# Antibody side chains at a polar surface of a cupin domain

A surface crowded with charged and polar groups is a demanding site for an antibody, because every group that loses its water needs some compensation. The target here, an (S)-ureidoglycine aminohydrolase cupin domain-containing protein from Actinomycetes, presents such a surface across several strands and loops. All structures and binding effects below are estimates from a structure prediction model, not measurements.

Target sequence: MAFEILSGLDTRMPAAQPKPTSVDGQVESSVSIPGLRTGEVGLWECDEGTFTADRSTFAEVCYIIAGEAVIATDGASDDMAVSAGSLFVLPRGWRGTWTIREPVRKAFVLISDESPA

Starting antibody Fv: VH: EVQLQESGPSLVKPSQTLSLTCSVTGDSIAEQVLSWIRKFPGNKLEYMGYIKYDEDTGYHPSLKSRISITRDTSKNQYYLQLNSVTTEDTATYYCARRGLRYWGQGTSVTVSS VL: DIVLTQSPATLSVTPGDSVSLSCRASQSVSYALHWYQQKSHESPRLLIKYADRLESGIPSRFSGSGSGTDFTLSINSVETEDFGMYFCQQNLTELFTFGGGTKLEIK

Here is the predicted structure of the unmutated complex.
Amino acid sequence: MAFEILSGLDTRMPAAQPKPTSVDGQVESSVSIPGLRTGEVGLWECDEGTFTADRSTFAEVCYIIAGEAVIATDGASDDMAVSAGSLFVLPRGWRGTWTIREPVRKAFVLISDESPA
Amino acid sequence: EVQLQESGPSLVKPSQTLSLTCSVTGDSIAEQVLSWIRKFPGNKLEYMGYIKYDEDTGYHPSLKSRISITRDTSKNQYYLQLNSVTTEDTATYYCARRGLRYWGQGTSVTVSS
Amino acid sequence: DIVLTQSPATLSVTPGDSVSLSCRASQSVSYALHWYQQKSHESPRLLIKYADRLESGIPSRFSGSGSGTDFTLSINSVETEDFGMYFCQQNLTELFTFGGGTKLEIK
């Protein structure tokens, strides 16, 4: 059984596409690797700007490879600053806004097969 | 190099419809978010609204009943229509893109009898 | 609707002075606050993005600070080319808003 590798630093990303939830016309690019029966793992890039994000149906593990952003959770009073080396989870049900201040490259894992408690 | 150029009438009578064109060169508008902004006498800016690449629009609440923003990707243009104008709509009108980084030079519109 | 309030409305200064312009938001805009300059007969020009990031090609005498609701644009040693209007703008929401502007004029 073989597996595939993406280089977090060096992988050339696919052509960027409009980010639908961007308030100011950001573009994004992603590439994923096979191997999960459910969910998704890959790399993502997005340029500077502000966009909304919705994790109502899945959770996302994020590791920031490069760049800088501030993440505001809907209904919360505190923003969370993230930068290269930050590891965090956007839990299932999370909604919020990212403000990217320096172009971000991120490794991500989407987890869609969570059991309710 | 991306350039934006507004065009249209410089004089419009009250109660008429103001129609402006933003022509874009140097890049395709097909995947862009485009905005209209105006500057009133007295140097106040008002964000009028936007159109996204999927044709979704949003408008300033005070203009919602009389504004329309559209585009034609084959001509690489987008359009502003403002109905039932009054003298209070006298302004310089701008189009802009990419989070208001790229602005047209503006077109001055006077609404007068 | 996020209201941005700029103060002062007018600043009269002599070239070489250092100045600060204020922008206050009616609710938090996090770091999604930008500063523009508009000189007579020109379109607005982006100076500072995301509260404190200098746009490429803008002189280092311009700087920004703040987050949330209170923001400042600073100009260290004003030059004659700096006179004109200054606006803050938020893009936290899809319907952007502008501050009322500060006019920087020669004393």

Numbering is sequential along each chain and follows no antibody scheme. Each mutant is made from and compared with the baseline, the best design so far.

## 1. Light-chain R53E

With light-chain R53E, the mutant ranks far worse. The CDR-L2 arginine forms a salt bridge with target E68 and packs against target R101 despite their like charges. The mutant yields no reliable pose, so its contacts are unknown, but repulsion between the new glutamate and target E68 is a likely cause.

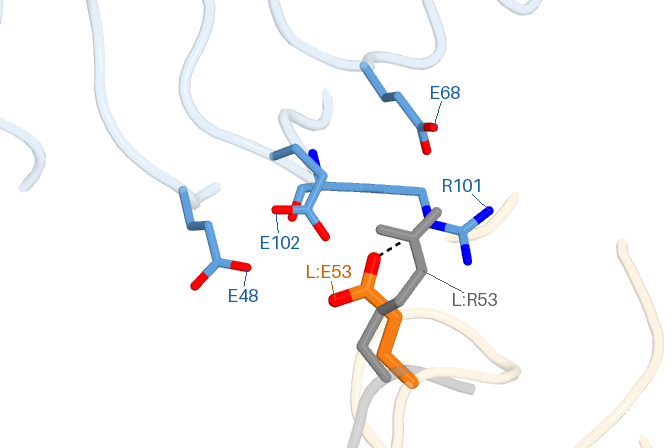
Light-chain R53E near target E68, R101 and E102, with the old side chain gray, the new one orange and target residues blue. In every panel, a dashed line is a polar contact in that particular model; the discussion ignores those that don't recur across predictions.

## 2. Light-chain L92W

Light-chain L92W strengthens the modelled interaction. The CDR-L3 leucine only grazes target V23, T50 and T97, whereas tryptophan packs against target A72 and T97. Its broad ring probably covers a patch that leucine cannot fill. The light-chain Y50 backbone also gains a hydrogen bond to target R101. This mutant becomes the baseline.

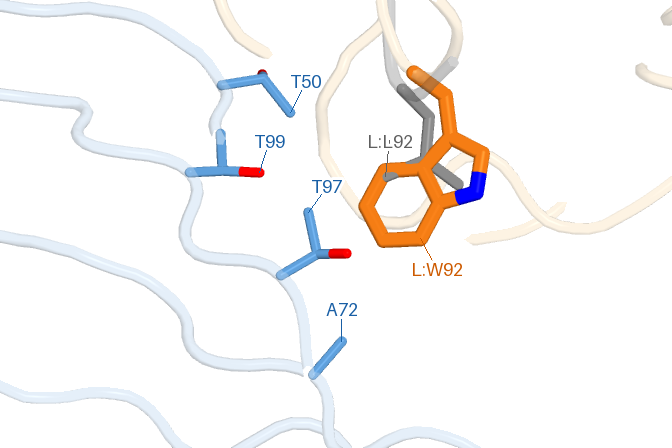
Light-chain L92W beside target T50, A72, T97 and T99.

## 3. Heavy-chain G99D and light-chain E94D

Combining heavy-chain G99D with light-chain E94D gives a mutant that ranks worse. Heavy-chain position 99 still makes only marginal contact with target D24, and light-chain position 94 still rests on target V23. The light-chain Y50 backbone bond and R53 packing, both with target R101, are lost. Placing a carboxylate near target D24 may be costly, although neither replacement is tested alone.

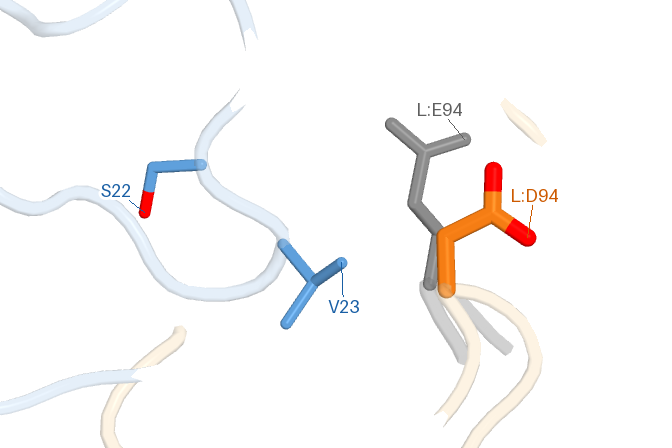
Light-chain E94D beside target S22 and V23.

## 4. Heavy-chain V33I and R98K

Heavy-chain V33I and R98K together leave the ranking about the same. Isoleucine lies against target G25 as valine does. In CDR-H3, lysine keeps the salt bridge to target D47 but lacks arginine's hydrogen bond to the target E48 backbone, which appears dispensable in this combination. The baseline is retained.

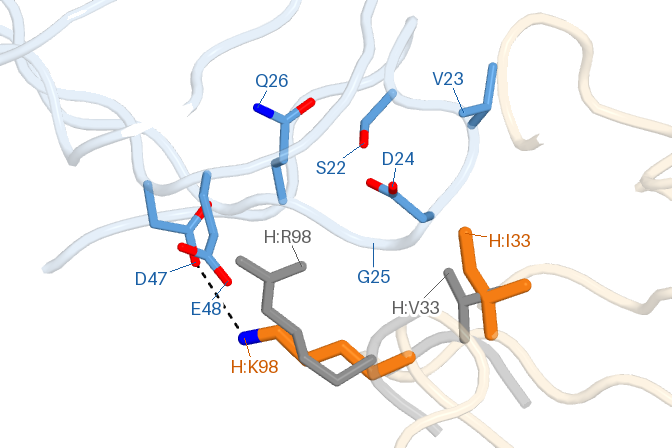
Heavy-chain V33I and R98K with target residues S22 to Q26, D47 and E48.

## 5. Heavy-chain Y53F and R98P

The modelled interaction changes little with heavy-chain Y53F and R98P. Phenylalanine preserves the packing on target P18. Proline gives up both the salt bridge to target D47 and the bond to the target E48 backbone, and merely brushes target D24. Those polar contacts may contribute little once the cost of shedding water is paid.

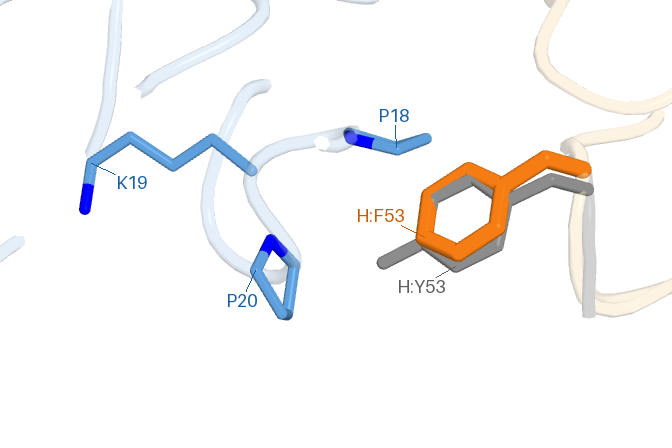
Heavy-chain Y53F beside target P18, K19 and P20.

## 6. Heavy-chain R101G and light-chain R53M

Heavy-chain R101G with light-chain R53M weakens the modelled interaction. Glycine loses the salt bridge to target E48. Methionine still packs on target R101 but cannot form the salt bridges that the baseline arginine makes with target E68 and E102. Removing positive charge opposite these glutamates plausibly explains the decline, though the share of each replacement is unknown.

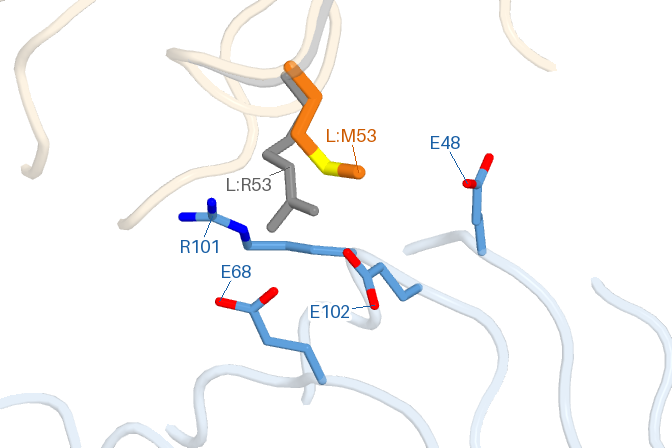
Light-chain R53M among target E48, E68, R101 and E102.

## 7. Heavy-chain R98K and light-chain R53K

The mutant carrying heavy-chain R98K and light-chain R53K ranks better. Heavy-chain K98 keeps the salt bridge to target D47 while dropping the bond to the target E48 backbone. Light-chain K53 reproduces arginine's contacts, pairing with target E68 and E102 and lying against target R101. The contacts do not explain the gain, and neither lysine is tested alone. Both enter the baseline.

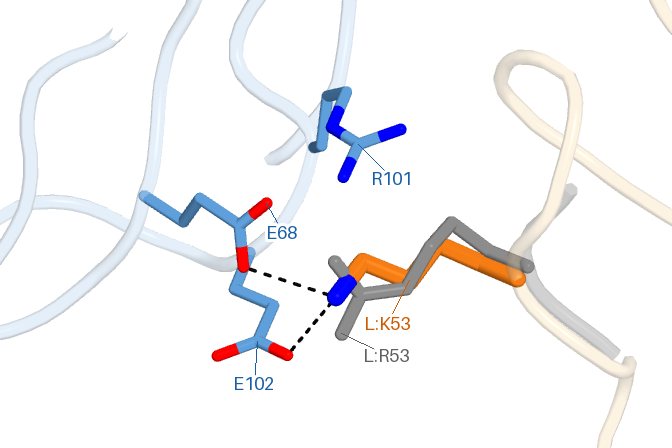
Light-chain R53K beside target E68, R101 and E102.

## 8. Light-chain S30N and Y31F

Light-chain S30N and Y31F make the modelled interaction much weaker. Both CDR-L1 positions keep their partners: asparagine hydrogen-bonds to target D79, and phenylalanine packs on target V70 and R101. Elsewhere, light-chain Y50 trades packing on target E48 for a hydrogen bond to target D24, and light-chain K53 stops packing on target E102. This suggests a shifted fit, but hardly accounts for so large a loss.

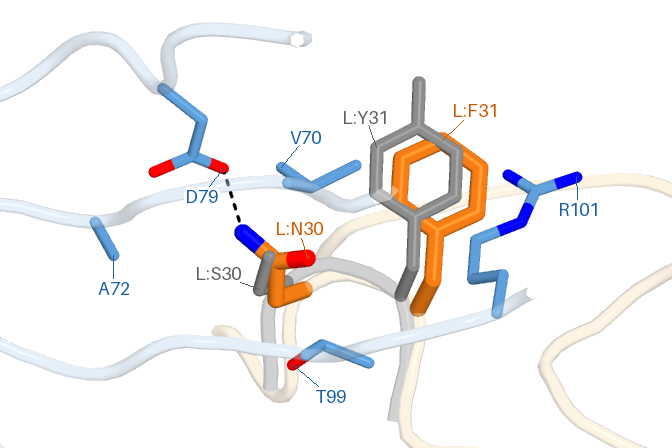
Light-chain S30N and Y31F near target V70, D79 and R101.

## 9. Heavy-chain G99Y

Heavy-chain G99Y ranks far worse. Where glycine only skims target D24, tyrosine packs against target D24, Q26, E48 and G49 and hydrogen-bonds to target D47 and the E48 backbone. Added contact is therefore no guarantee of improvement. The ring may bury acidic groups at too high a price, or CDR-H3 may need glycine's flexibility.

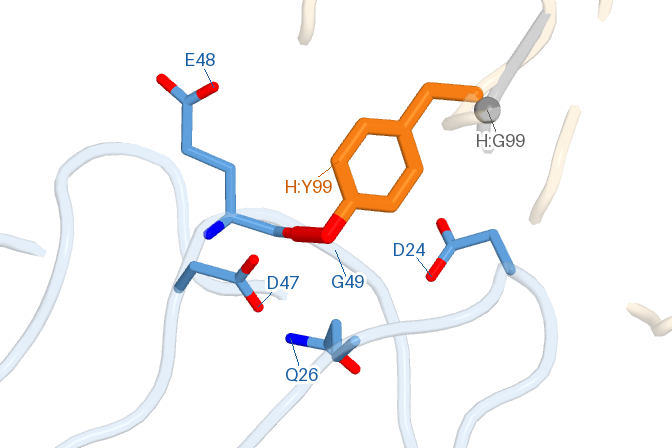
Heavy-chain G99Y among target D24, Q26, D47, E48 and G49.

## 10. Heavy-chain V33L and light-chain Y31N

With heavy-chain V33L and light-chain Y31N, the ranking falls steeply. In the baseline, the valine packs on target G25 and the tyrosine on target V70 and R101. The mutant cannot be placed on the target with confidence. Loss of the aromatic ring is a plausible cause, but the differently branched leucine may also contribute.

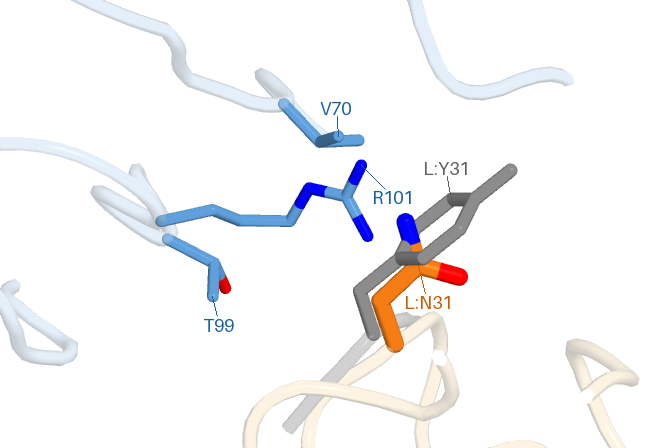
Light-chain Y31N, laid onto the earlier design's pose, near target V70, T99 and R101.

## 11. Light-chain E94S

Light-chain E94S ranks about level with the baseline and is not carried forward. Serine touches target V23 just as glutamate does. With no salt bridge to lose, this CDR-L3 position seems to need neither charge nor length.

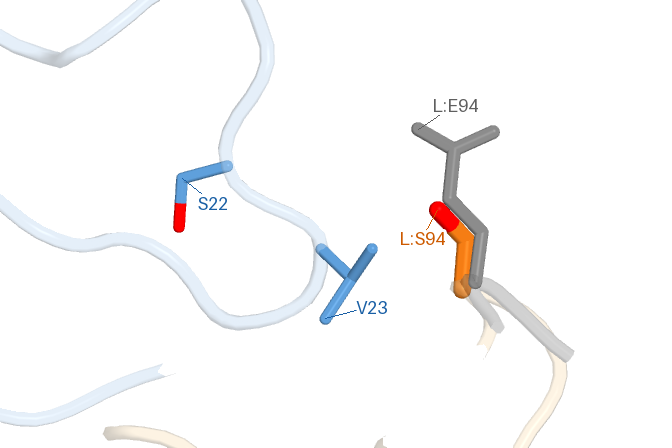
Light-chain E94S beside target S22 and V23.

## 12. Heavy-chain Y53W

Heavy-chain Y53W leaves the modelled interaction essentially unchanged. The larger CDR-H2 ring keeps the contact with target P18 and extends to target K19. That extra reach apparently adds little, and tyrosine stays in the baseline.

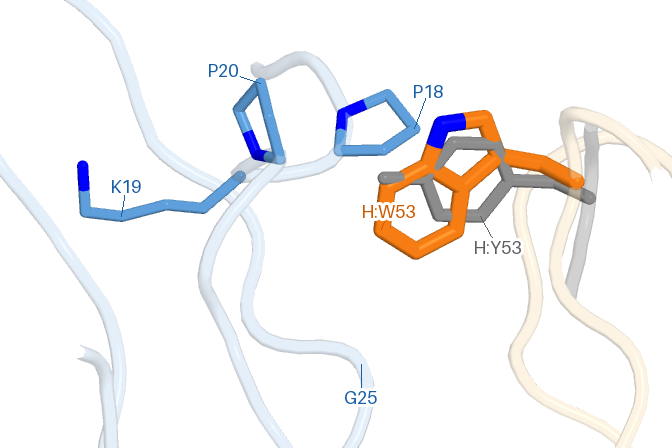
Heavy-chain Y53W near target P18, K19, P20 and G25.

## 13. Heavy-chain Y53F

On its own, heavy-chain Y53F ranks about the same as the baseline, which again stands. Phenylalanine packs on target P18 as tyrosine does. Aromatic faces commonly sit well against proline, and the hydroxyl appears unnecessary here.

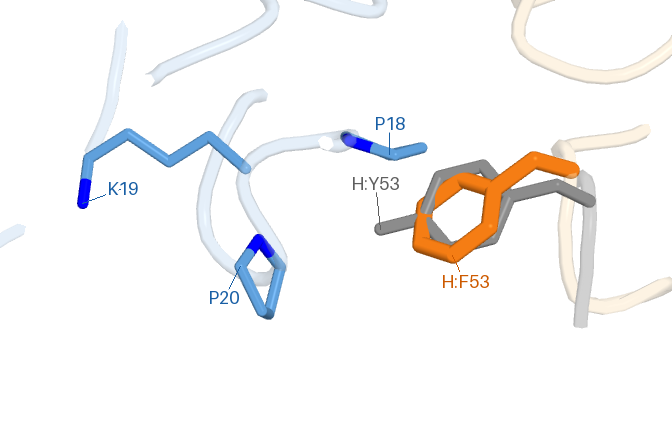
Heavy-chain Y53F next to target P18, K19 and P20.

## 14. Light-chain W92H

The modelled interaction becomes far weaker with light-chain W92H. Tryptophan's packing on target A72 and T97 gives way to glancing contact with target T50 and T97. Histidine is smaller and more polar, so, taken with the earlier leucine, the result suggests that this patch rewards a large, mostly nonpolar ring.

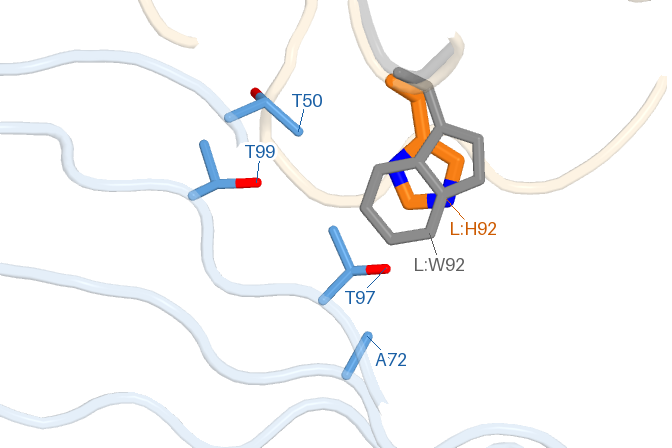
Light-chain W92H beside target T50, A72, T97 and T99.

## 15. Light-chain A32I

Light-chain A32I drops the mutant far down the ranking. The CDR-L1 alanine makes only slight contact with target T50 and T99, and no dependable pose emerges with isoleucine. The branched side chain probably crowds the target or neighbouring antibody loops, so slight contact need not mean spare room.

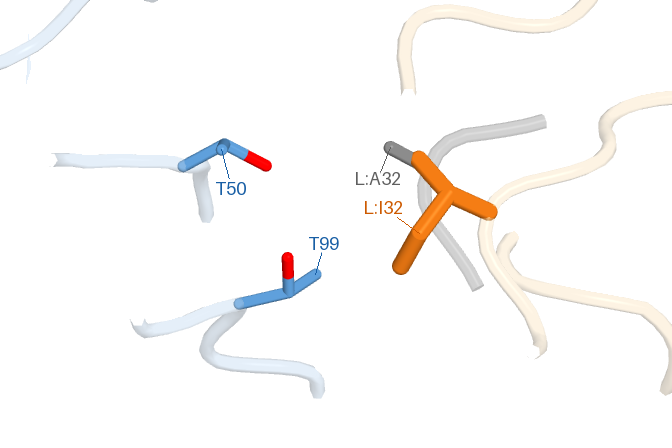
Light-chain A32I near target T50 and T99.

## 16. Heavy-chain V33D and light-chain N91G

Heavy-chain V33D together with light-chain N91G ranks better. The CDR-H1 aspartate still packs on target G25 and adds a hydrogen bond to its backbone. Glycine gives up asparagine's hydrogen bond to target D24 and a backbone bond to target T50. Meanwhile, heavy-chain G99 bonds backbone to backbone with target D24, heavy-chain K52 bonds to the target S22 backbone, and heavy-chain Y53 reaches target P20.

The target loop may be settling closer to the heavy chain, although neither replacement can be credited separately. Both join the baseline.

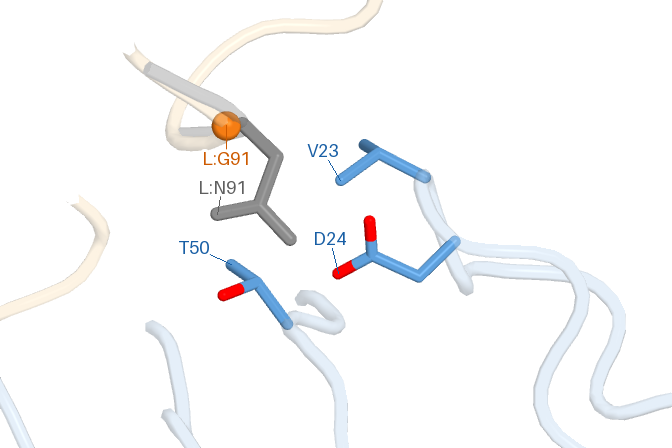
Light-chain N91G beside target V23, D24 and T50.

## 17. Heavy-chain K52I

Heavy-chain K52I greatly weakens the modelled interaction. The CDR-H2 lysine donates a hydrogen bond to the target S22 backbone, whereas isoleucine has no side-chain donor and makes no persistent target contact. Heavy-chain Y53 also loses its packing on target P20, suggesting that the lysine helps hold this loop against the antibody.

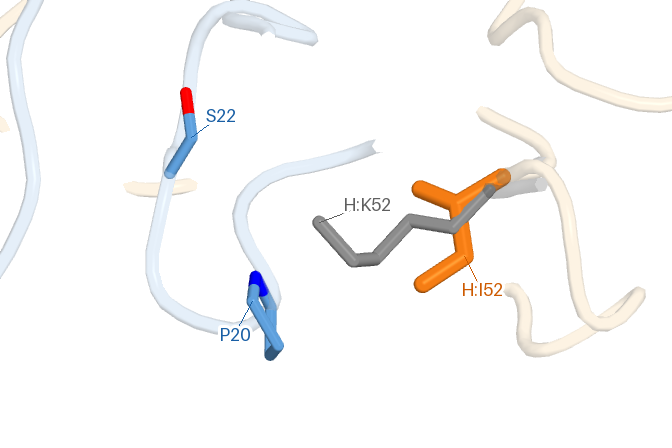
Heavy-chain K52I near target P20 and S22.

## The final design and what the target favors

The best design is mutant 16, which carries heavy-chain V33D and R98K with light-chain R53K, N91G and L92W. It ranks far better than the start, and its interface is predicted with confidence.

Final antibody Fv: VH: EVQLQESGPSLVKPSQTLSLTCSVTGDSIAEQDLSWIRKFPGNKLEYMGYIKYDEDTGYHPSLKSRISITRDTSKNQYYLQLNSVTTEDTATYYCARKGLRYWGQGTSVTVSS VL: DIVLTQSPATLSVTPGDSVSLSCRASQSVSYALHWYQQKSHESPRLLIKYADKLESGIPSRFSGSGSGTDFTLSINSVETEDFGMYFCQQGWTELFTFGGGTKLEIK

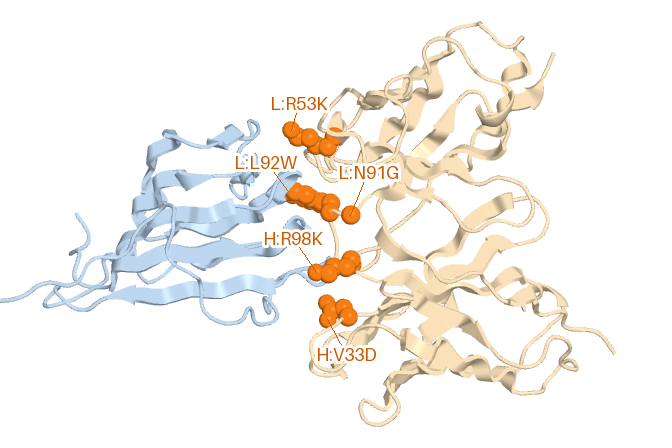
The final complex, with the target pale blue, the antibody pale orange and side chains that differ from the start as orange spheres.

On the target's strands, the predictions favor a large aromatic at light-chain 92, over target T50, A72 and T97, and a positive side chain at light-chain 53, facing target E68 and E102. Light-chain Y31 and Y50 pack against target R101, which also pairs with light-chain D52, while heavy-chain R101 and light-chain K49 pair with target E48. None of these supporting residues is varied alone, but every mutant that alters light-chain Y31 or heavy-chain R101 ranks worse.

Along the target loop from P18 to G25, the predictions favor hydrogen bonds to the backbone, made by heavy-chain K52, G99 and D33, the last introduced together with light-chain G91. Heavy-chain 53 accepts each aromatic tried, and heavy-chain 98 and light-chain 94 appear tolerant.

The changes to avoid, by these predictions, are a negative charge at light-chain 53, a smaller side chain at light-chain 92, a nonpolar one at heavy-chain 52, and added bulk at light-chain A32 or heavy-chain G99.